# Shaping a minibinder for a putative pre-16S rRNA nuclease

The target is a putative pre-16S rRNA nuclease from Actinomycetota, or possibly one domain of it. The binding site spans strand and helical surfaces, with a largely hydrophobic center and charged edges. A 94-residue minibinder meets it through two helices.

Target sequence: MITKGRRLALDYGLVRIGVAVSDPDGQFVFPVTTLDSSDWESGLSDLIVEYSPVTLYIGYPITLTGNVGSAANLARDFAIEVSEKFHGPIRLIDERLSTKSAAMQLRDGGKREREARKEIDAVAASVLLEQALMTEKNTGQLAGSEIS

Starting binder: NRLARELFKAAEIFGGLVEEKAKDPEADEEFFIYFFLFDFAYRMAKKIRKYLKERGELTEEEEREYREIKRVYKAGSKEYKRKARREARREARQ

The two are predicted to dock like this:
Amino acid sequence: MITKGRRLALDYGLVRIGVAVSDPDGQFVFPVTTLDSSDWESGLSDLIVEYSPVTLYIGYPITLTGNVGSAANLARDFAIEVSEKFHGPIRLIDERLSTKSAAMQLRDGGKREREARKEIDAVAASVLLEQALMTEKNTGQLAGSEIS
Amino acid sequence: NRLARELFKAAEIFGGLVEEKAKDPEADEEFFIYFFLFDFAYRMAKKIRKYLKERGELTEEEEREYREIKRVYKAGSKEYKRKARREARREARQ
Repeated sequence: MITKGRRLALDYGLVRIGVAVSDPDGQFVFPVTTLDSSDWESGLSDLIVEYSPVTLYIGYPITLTGNVGSAANLARDFAIEVSEKFHGPIRLIDERLSTKSAAMQLRDGGKREREARKEIDAVAASVLLEQALMTEKNTGQLAGSEIS
Repeated sequence: NRLARELFKAAEIFGGLVEEKAKDPEADEEFFIYFFLFDFAYRMAKKIRKYLKERGELTEEEEREYREIKRVYKAGSKEYKRKARREARREARQ
């Protein structure tokens, strides 16, 4: 049985982490913010206090060729560090299921795209979260896989 | 309420990017990527607008913002279909 409550999604990247949150009933997803991958701990702690999520979803980027080596290891290491701050379920999501979002993360466009990067990253996390919520509804189980 | 405002803001930003890339004949790839994000944000904004309206909590400013997002979405959707049909014809010739 899946616990009712908000989900928080973290779209992990080498430079930035996009953040999205759901409502307690899982009807809506919202872009929230972007964290600096080199300085995320206090920001994540603040988000956990503010939203009191029952589950965290962590997505990791995979190249279009499916090379999951070092990126997957870095995301798993990030998830282990997150588990020190959050004691509910933490699930890892393979972002290959969101191919257009992955292609978007590999592209850094002109000035306007750079100025909108925070919103781009947060909405990418929202797409991840919506897909995870659909999986919960369709299967009755949390999306993704356990850290170990 | 702050979360709804952030979503409307994201939809407006992506709508602008879609409009910009629609005008650039060399930016079809960017157009498709930004339209994907815009379509996502628009669908969430539509759900949230309906929810707030049913509860009597939708402000006139929010309704005005939604109508502008919707107007831009309709134009972008037409351009998306035009570009997608052109791409399908190109692939069929190969």

All structures here are predicted, and the effect of each substitution is inferred from the modelled interface rather than measured. Every substitution is in the binder, and each mutant is built from and compared with the reference, the best design so far.

## The two binder helices

What happens with L17V+F40L, which shortens a side chain in each helix? The pair is predicted to diminish binding sharply. In helix 1, binder Leu17 lies against target Arg112 and Glu113, whereas valine keeps only Arg112. In helix 2, binder Phe40 spreads across target Val29, Val123, Ser126, Val127 and Glu130, while leucine merely grazes Thr99, Val123 and Val127. The salt bridge from binder Arg43 to target Glu130 also disappears. Reduced surface coverage is a plausible cause, though the two substitutions share the result.

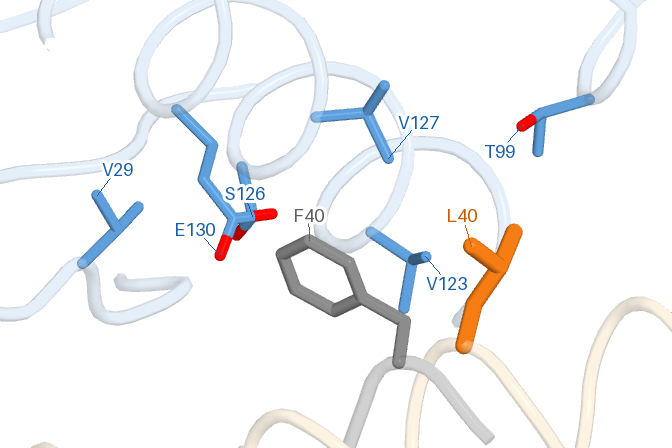
F40L is shown with target Val29, Val123, Ser126, Val127 and Glu130, with the old side chain gray, the new one orange and target residues blue. Each close-up shows one of several predicted models, with close polar atoms joined by dashes; the text follows the consensus of the predictions, so the two can differ.

How does helix 2 respond to L37R+M44V? This mutant is computed to be strongly unfavorable. In the reference, binder Leu37 rests on target Ile120, and binder Met44 on target Val29. The mutant cannot be placed reliably, so its contacts are unknown. Burying arginine's charge against a hydrophobic surface could be costly, but so could introducing valine, which is short and less suited to helices.

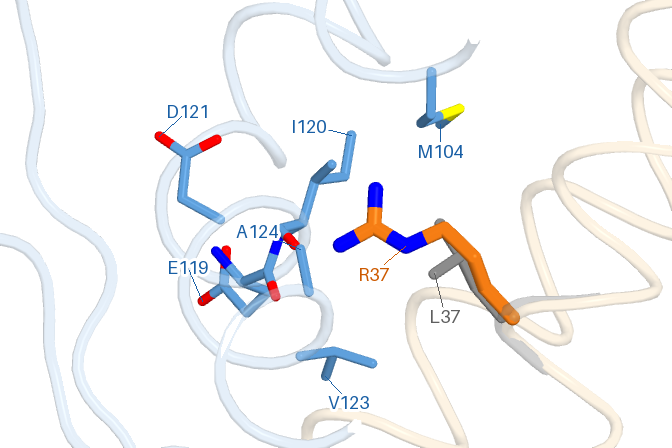
L37R is shown near target Ile120, Val123 and Ala124, with the mutant laid onto the earlier design's pose.

What does L3M+L17E do in helix 1? Predicted binding falls steeply. Binder Leu3 nestles among target Val21, Phe30 and Tyr51, and methionine gives up Val21. At binder position 17, glutamate replaces leucine's packing against target Arg112 and Glu113 with a negative charge near Glu113. Binder Glu6 also comes close to target Glu119. Repulsion and poorer packing may both contribute.

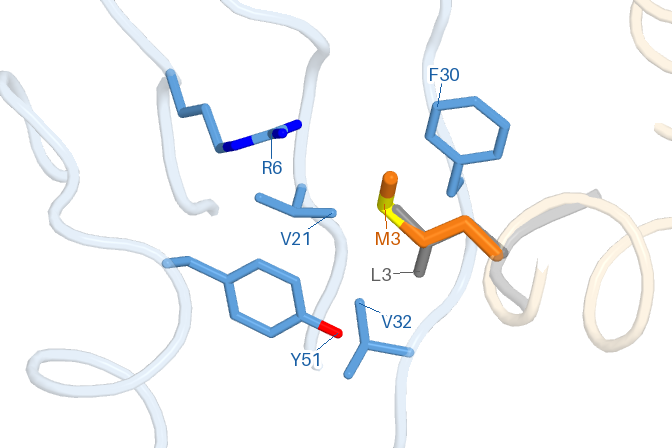
L3M is shown with target Val21, Phe30 and Tyr51.

What follows from F36Q in helix 2? The substitution is computed to be roughly neutral. Binder Phe36 leans on target Val127, while the polar glutamine only brushes target Thr99. Neighboring binder Leu37 gains contact with target Val123, which may compensate. An aromatic ring appears dispensable at position 36.

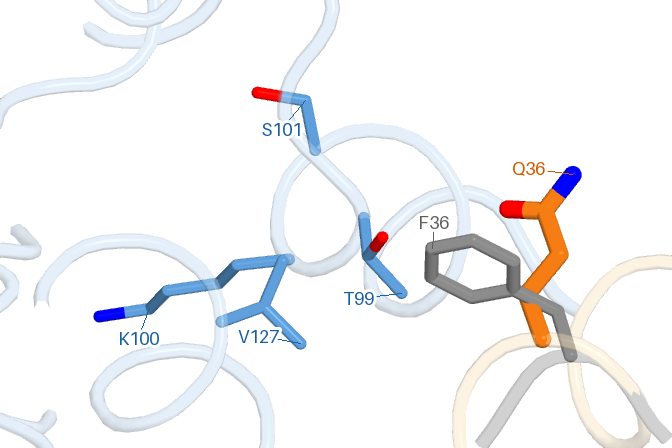
F36Q is shown with target Thr99, Lys100 and Val127.

And F40V, one turn farther along? It is predicted to diminish binding. Valine still meets target Val123 and Val127, but lacks the ring's reach to Val29, Ser126 and Glu130. Binder Met44 picks up target Ser126, while binder Phe36 loses target Val127. Hydrophobicity alone seems insufficient here, probably because the patch calls for a broad side chain.

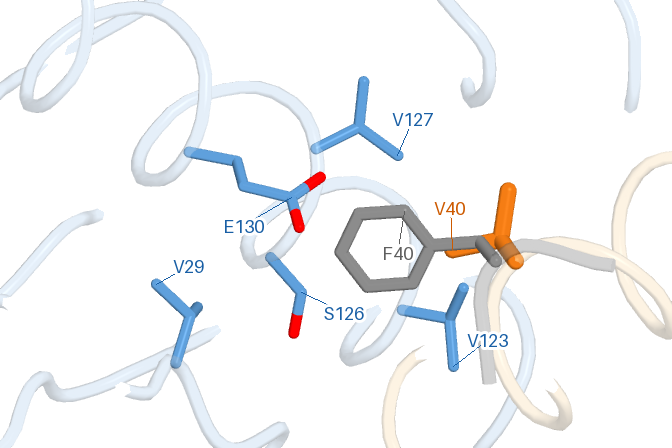
F40V is shown with target Val29, Val123, Ser126, Val127 and Glu130.

What is the effect of I33A in helix 2? Predicted binding is essentially unchanged. Binder Ile33 has no persistent contact with the target, whereas alanine settles against target Ala102 and Ala103, and binder Leu37 also reaches Ala103. The smaller side chain may allow a closer approach, but the added contacts bring no clear advantage.

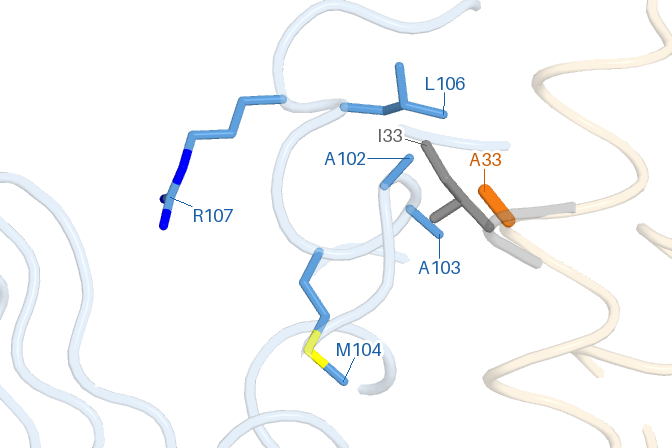
I33A is shown with target Ala102, Ala103 and Leu106.

## Around target Phe28, Val29 and Phe30

How does I48V fare, farther along helix 2? It is predicted to boost binding, and the mutant becomes the reference. Valine, one carbon smaller than isoleucine, preserves the contacts with target Phe28 and Phe30. Binder Leu7 now reaches Phe30 too, although binder Arg43 loses its salt bridge to target Glu130. Trimming position 48 may let both helices fit more closely around the target's ring.

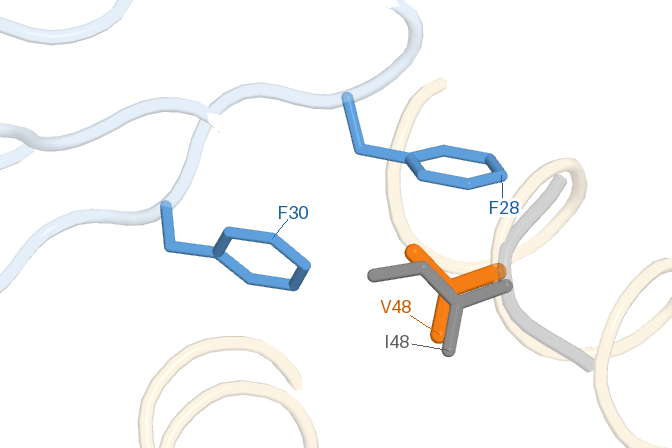
I48V is shown with target Phe28 and Phe30.

What does F40V do in this new background? It is again computed to be unfavorable. As before, valine retains target Val123 and Val127 while giving up Val29, Ser126 and Glu130. In helix 1, binder Arg2 loses its hydrogen bond to target Tyr51, and binder Lys9 its salt bridge to target Glu119. The same outcome in two backgrounds supports a need for bulk at position 40.

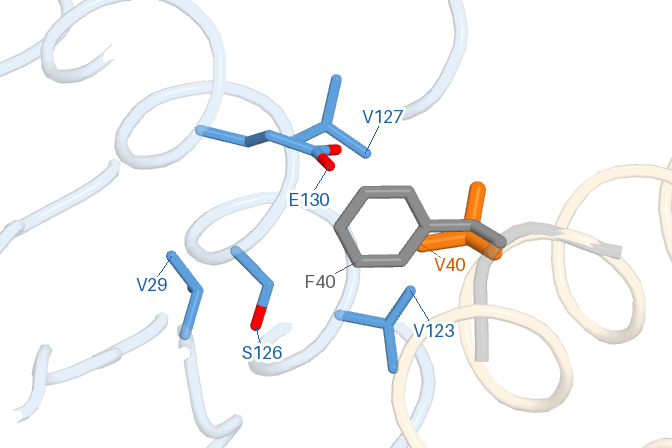
F40V, made alongside Val48, is shown with target Val29, Val123, Ser126, Val127 and Glu130.

What about Y51F, which removes a hydroxyl from helix 2? The prediction shows little change in binding. Binder Tyr51 lies against target Phe28, and phenylalanine does the same. The contact appears to rely on the ring, with the hydroxyl adding little.

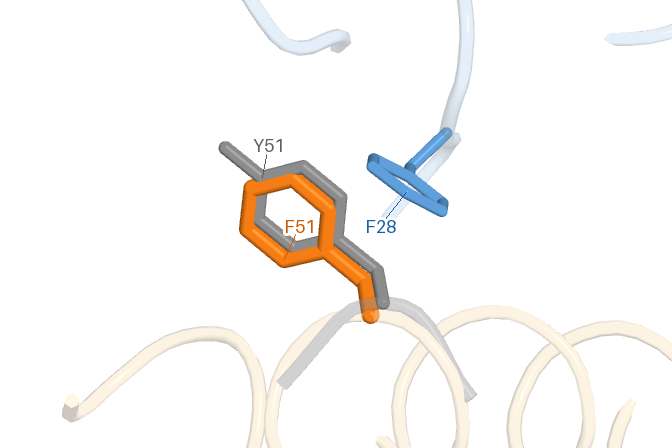
Y51F is shown with target Phe28.

How does L7Y affect helix 1? A large loss of binding is predicted. Tyrosine keeps leucine's contacts with target Phe30 and Pro31 and adds a hydrogen bond to the backbone of target Val29. Nearby, however, binder Arg2 loses both its salt bridge to target Glu50 and its hydrogen bond to target Tyr51, and binder Leu3 leaves target Val21. The larger ring probably displaces the start of the helix, costing more than the new bond provides.

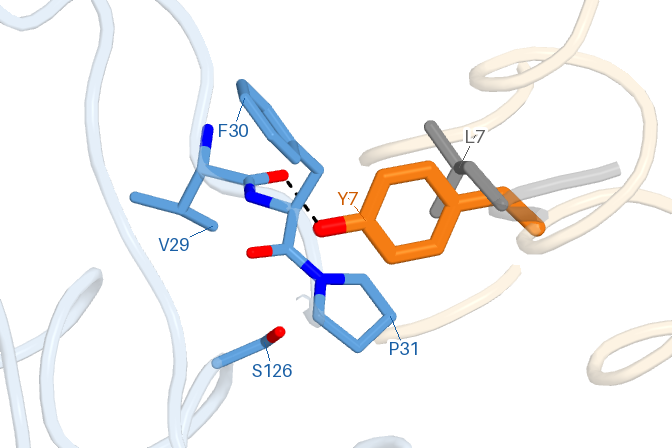
L7Y is shown with target Val29, Phe30 and Pro31.

What comes of A4V, a turn earlier in that helix? It is computed to be favorable and joins I48V in the reference. Alanine and valine both make only glancing contact with target Phe30, and the other change, binder Glu6 approaching target Glu119, brings like charges together. The contacts do not explain this gain.

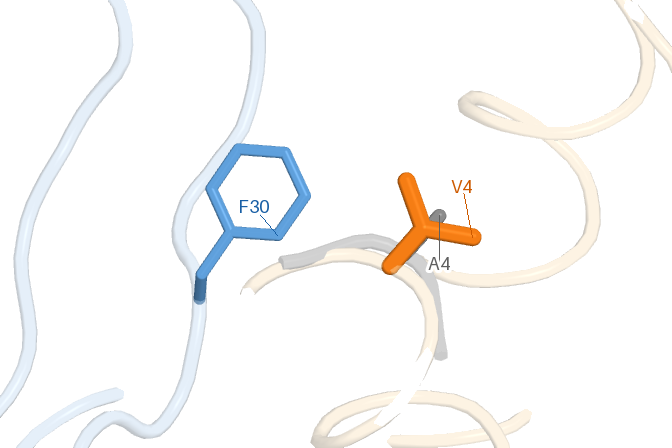
A4V is shown with target Phe30.

Does M44L in helix 2 alter the picture? This substitution is predicted to diminish binding. Binder Met44 now touches target Phe28 and Val29, and leucine keeps only Val29. Binder Phe40 also loses Val29, although binder Tyr34 gains a hydrogen bond to target Glu113. Leucine's branched shape may interfere with the seating of the neighboring Phe40 ring.

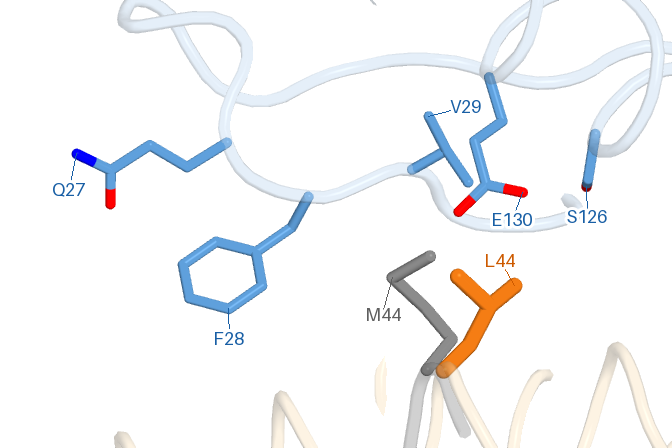
M44L is shown with target Phe28 and Val29.

## The target's helical face and its borders

How does F40S behave in the middle of helix 2? It is computed to be unfavorable. Where phenylalanine covers target Val29, Val123, Ser126, Val127 and Glu130, serine scarcely reaches Val127. A small polar side chain presumably leaves the patch poorly covered, in keeping with the valine mutants.

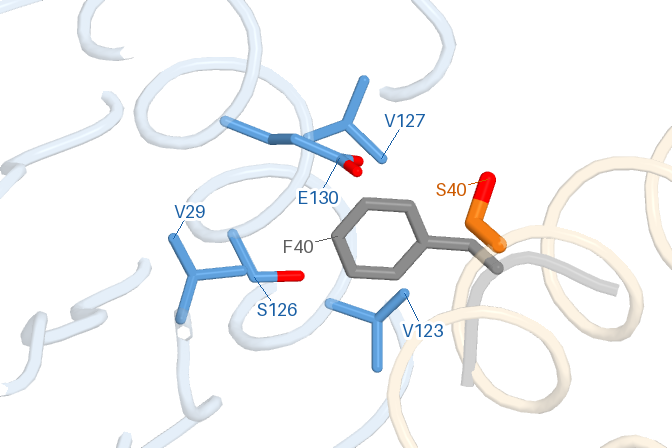
F40S is shown with target Val29, Val123, Ser126, Val127 and Glu130.

What happens when K21A removes a charge from helix 1? The mutant is predicted to bind about as well as the reference. The salt bridge from binder Lys21 to target Glu113 vanishes, and alanine only skims target Arg112. Meanwhile, binder Glu20 settles against Arg112 and away from Glu113, and binder Glu6 no longer sits close to target Glu119. Relief of these repulsions may offset the loss, or the bridge may simply be worth little in competition with water.

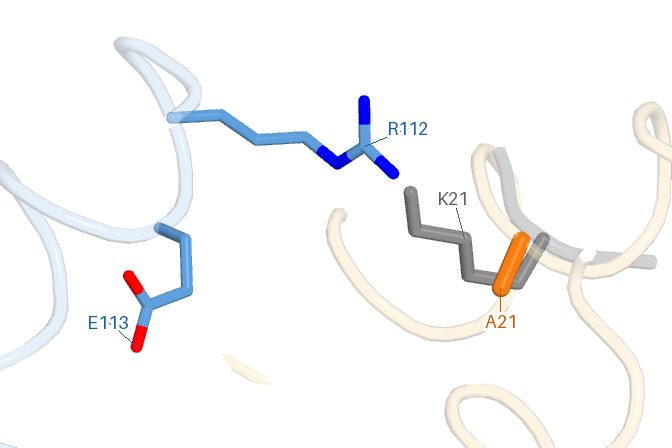
K21A is shown with target Arg112 and Glu113.

What is the result of F14Y+F36L, with a substitution in each helix? Together they are computed to be highly unfavorable. Binder Phe14 contacts target Glu119, Ile120 and Val123. Tyrosine drops Glu119 and forms a hydrogen bond to the Ile120 backbone. At binder position 36, leucine keeps target Thr99 but loses Val127, and binder Leu37 separates from target Ile120. The earlier tolerance of F36Q casts suspicion on the tyrosine, whose hydroxyl may crowd this surface, but neither substitution is tested alone.

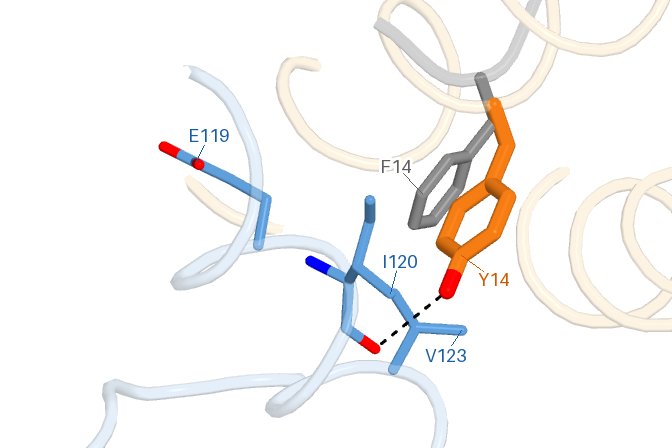
F14Y is shown with target Glu119, Ile120 and Val123.

How does M44N compare with the reference? It is computed to be about neutral. Asparagine exchanges methionine's packing against target Phe28 and Val29 for faint contact with Val29 and Glu130. Methionine's own contacts therefore seem dispensable, suggesting that the penalty for M44L comes from leucine's fit rather than from losing Phe28.

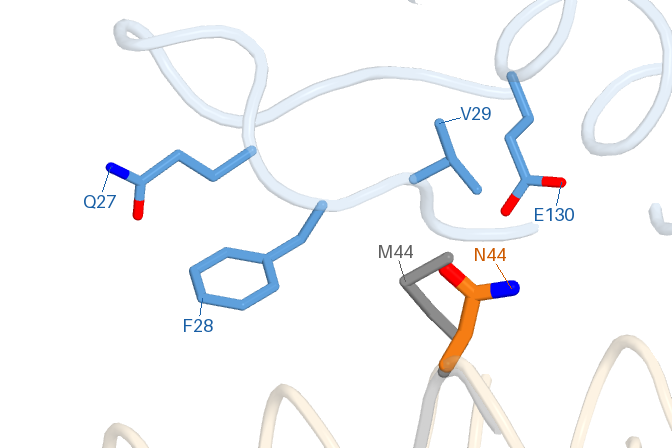
M44N is shown with target Phe28, Val29 and Glu130.

What does E6Q+F14I do in helix 1? The pair is predicted to boost binding, and both substitutions enter the reference. Binder Glu6 sits near the like-charged target Glu119, whereas neutral glutamine forms a hydrogen bond to the backbone of target Val32. At binder position 14, isoleucine keeps target Ile120 and Val123 but releases Glu119. Binder Leu17 and Tyr34 both gain target Ile120, and Leu17 also gains Ala116, while binder Leu37 loses Ile120 and Phe40 loses target Val123. Charge relief and repacking are both plausible benefits, and their shares cannot be separated.

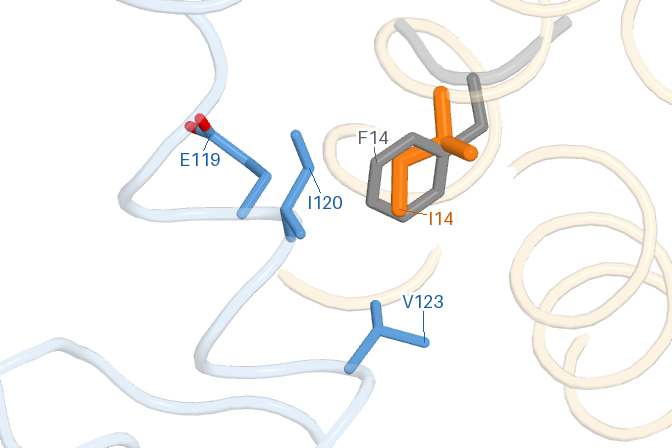
F14I is shown with target Glu119, Ile120 and Val123.

And Q6L+I14R, at those same positions? This combination is computed to be unfavorable. Leucine cannot make glutamine's side-chain hydrogen bond to target Val32 and finds no lasting partner. Arginine trades hydrophobic contact with target Ile120 and Val123 for a salt bridge to Glu119. The whole pose shifts: binder Val4 and Leu7 meet target Phe28, but binder Arg2 loses target Glu50, and binder Leu3 loses target Val21 and Tyr51. The new bridge apparently fails to compensate, though either substitution could drive the movement.

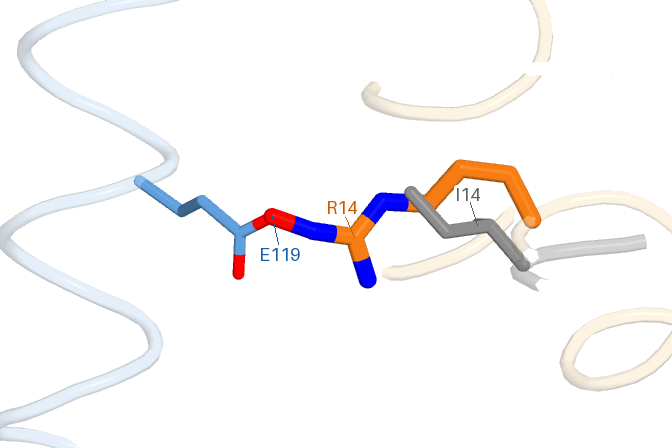
I14R is shown with target Glu119, with the old binder laid onto the new pose.

## The complete interface

The best design carries A4V+E6Q+F14I+I48V. It has a confidently modelled interface and is predicted to bind far better than the starting binder.

Final binder: NRLVRQLFKAAEIIGGLVEEKAKDPEADEEFFIYFFLFDFAYRMAKKVRKYLKERGELTEEEEREYREIKRVYKAGSKEYKRKARREARREARQ

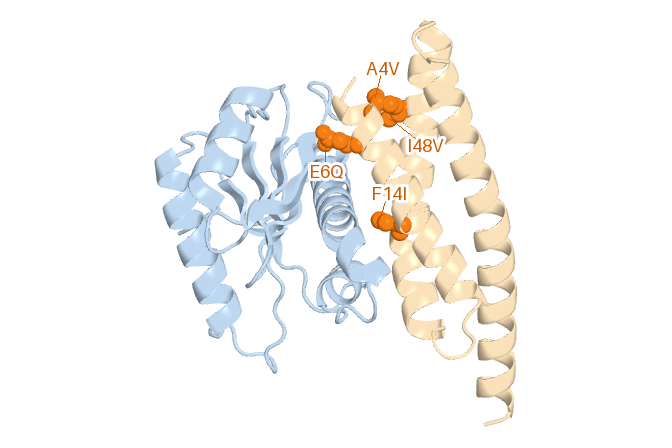
The whole final complex is shown with the target pale blue, the binder pale orange and the side chains that differ from the start as orange spheres.

The predictions favor a broad aromatic side chain at binder position 40, covering target Val29, Ser126, Val127 and Glu130. Around target Phe28 and Phe30, they favor compact hydrophobic residues: valine at binder positions 4 and 48, and leucine at 7. Binder Leu3 and Arg2 appear to hold the start of helix 1 against target Val21, Glu50 and Tyr51.

On the helical face, the preferred combination is neutral, hydrogen-bonding glutamine at binder position 6 and isoleucine at 14, with leucines retained at 17 and 37. That evidence comes from paired substitutions, so individual preferences are less certain. Binder positions 21, 33, 36, 44 and 51 each tolerate at least one replacement.

The predictions argue against small side chains at binder position 40, tyrosine at 7 and leucine at 44. More tentatively, they discourage acidic residues near target Glu113 or Glu119, and tyrosine or arginine against the Ile120 patch. They favor preserving hydrophobic fit over adding a hydrogen bond or salt bridge that disturbs it.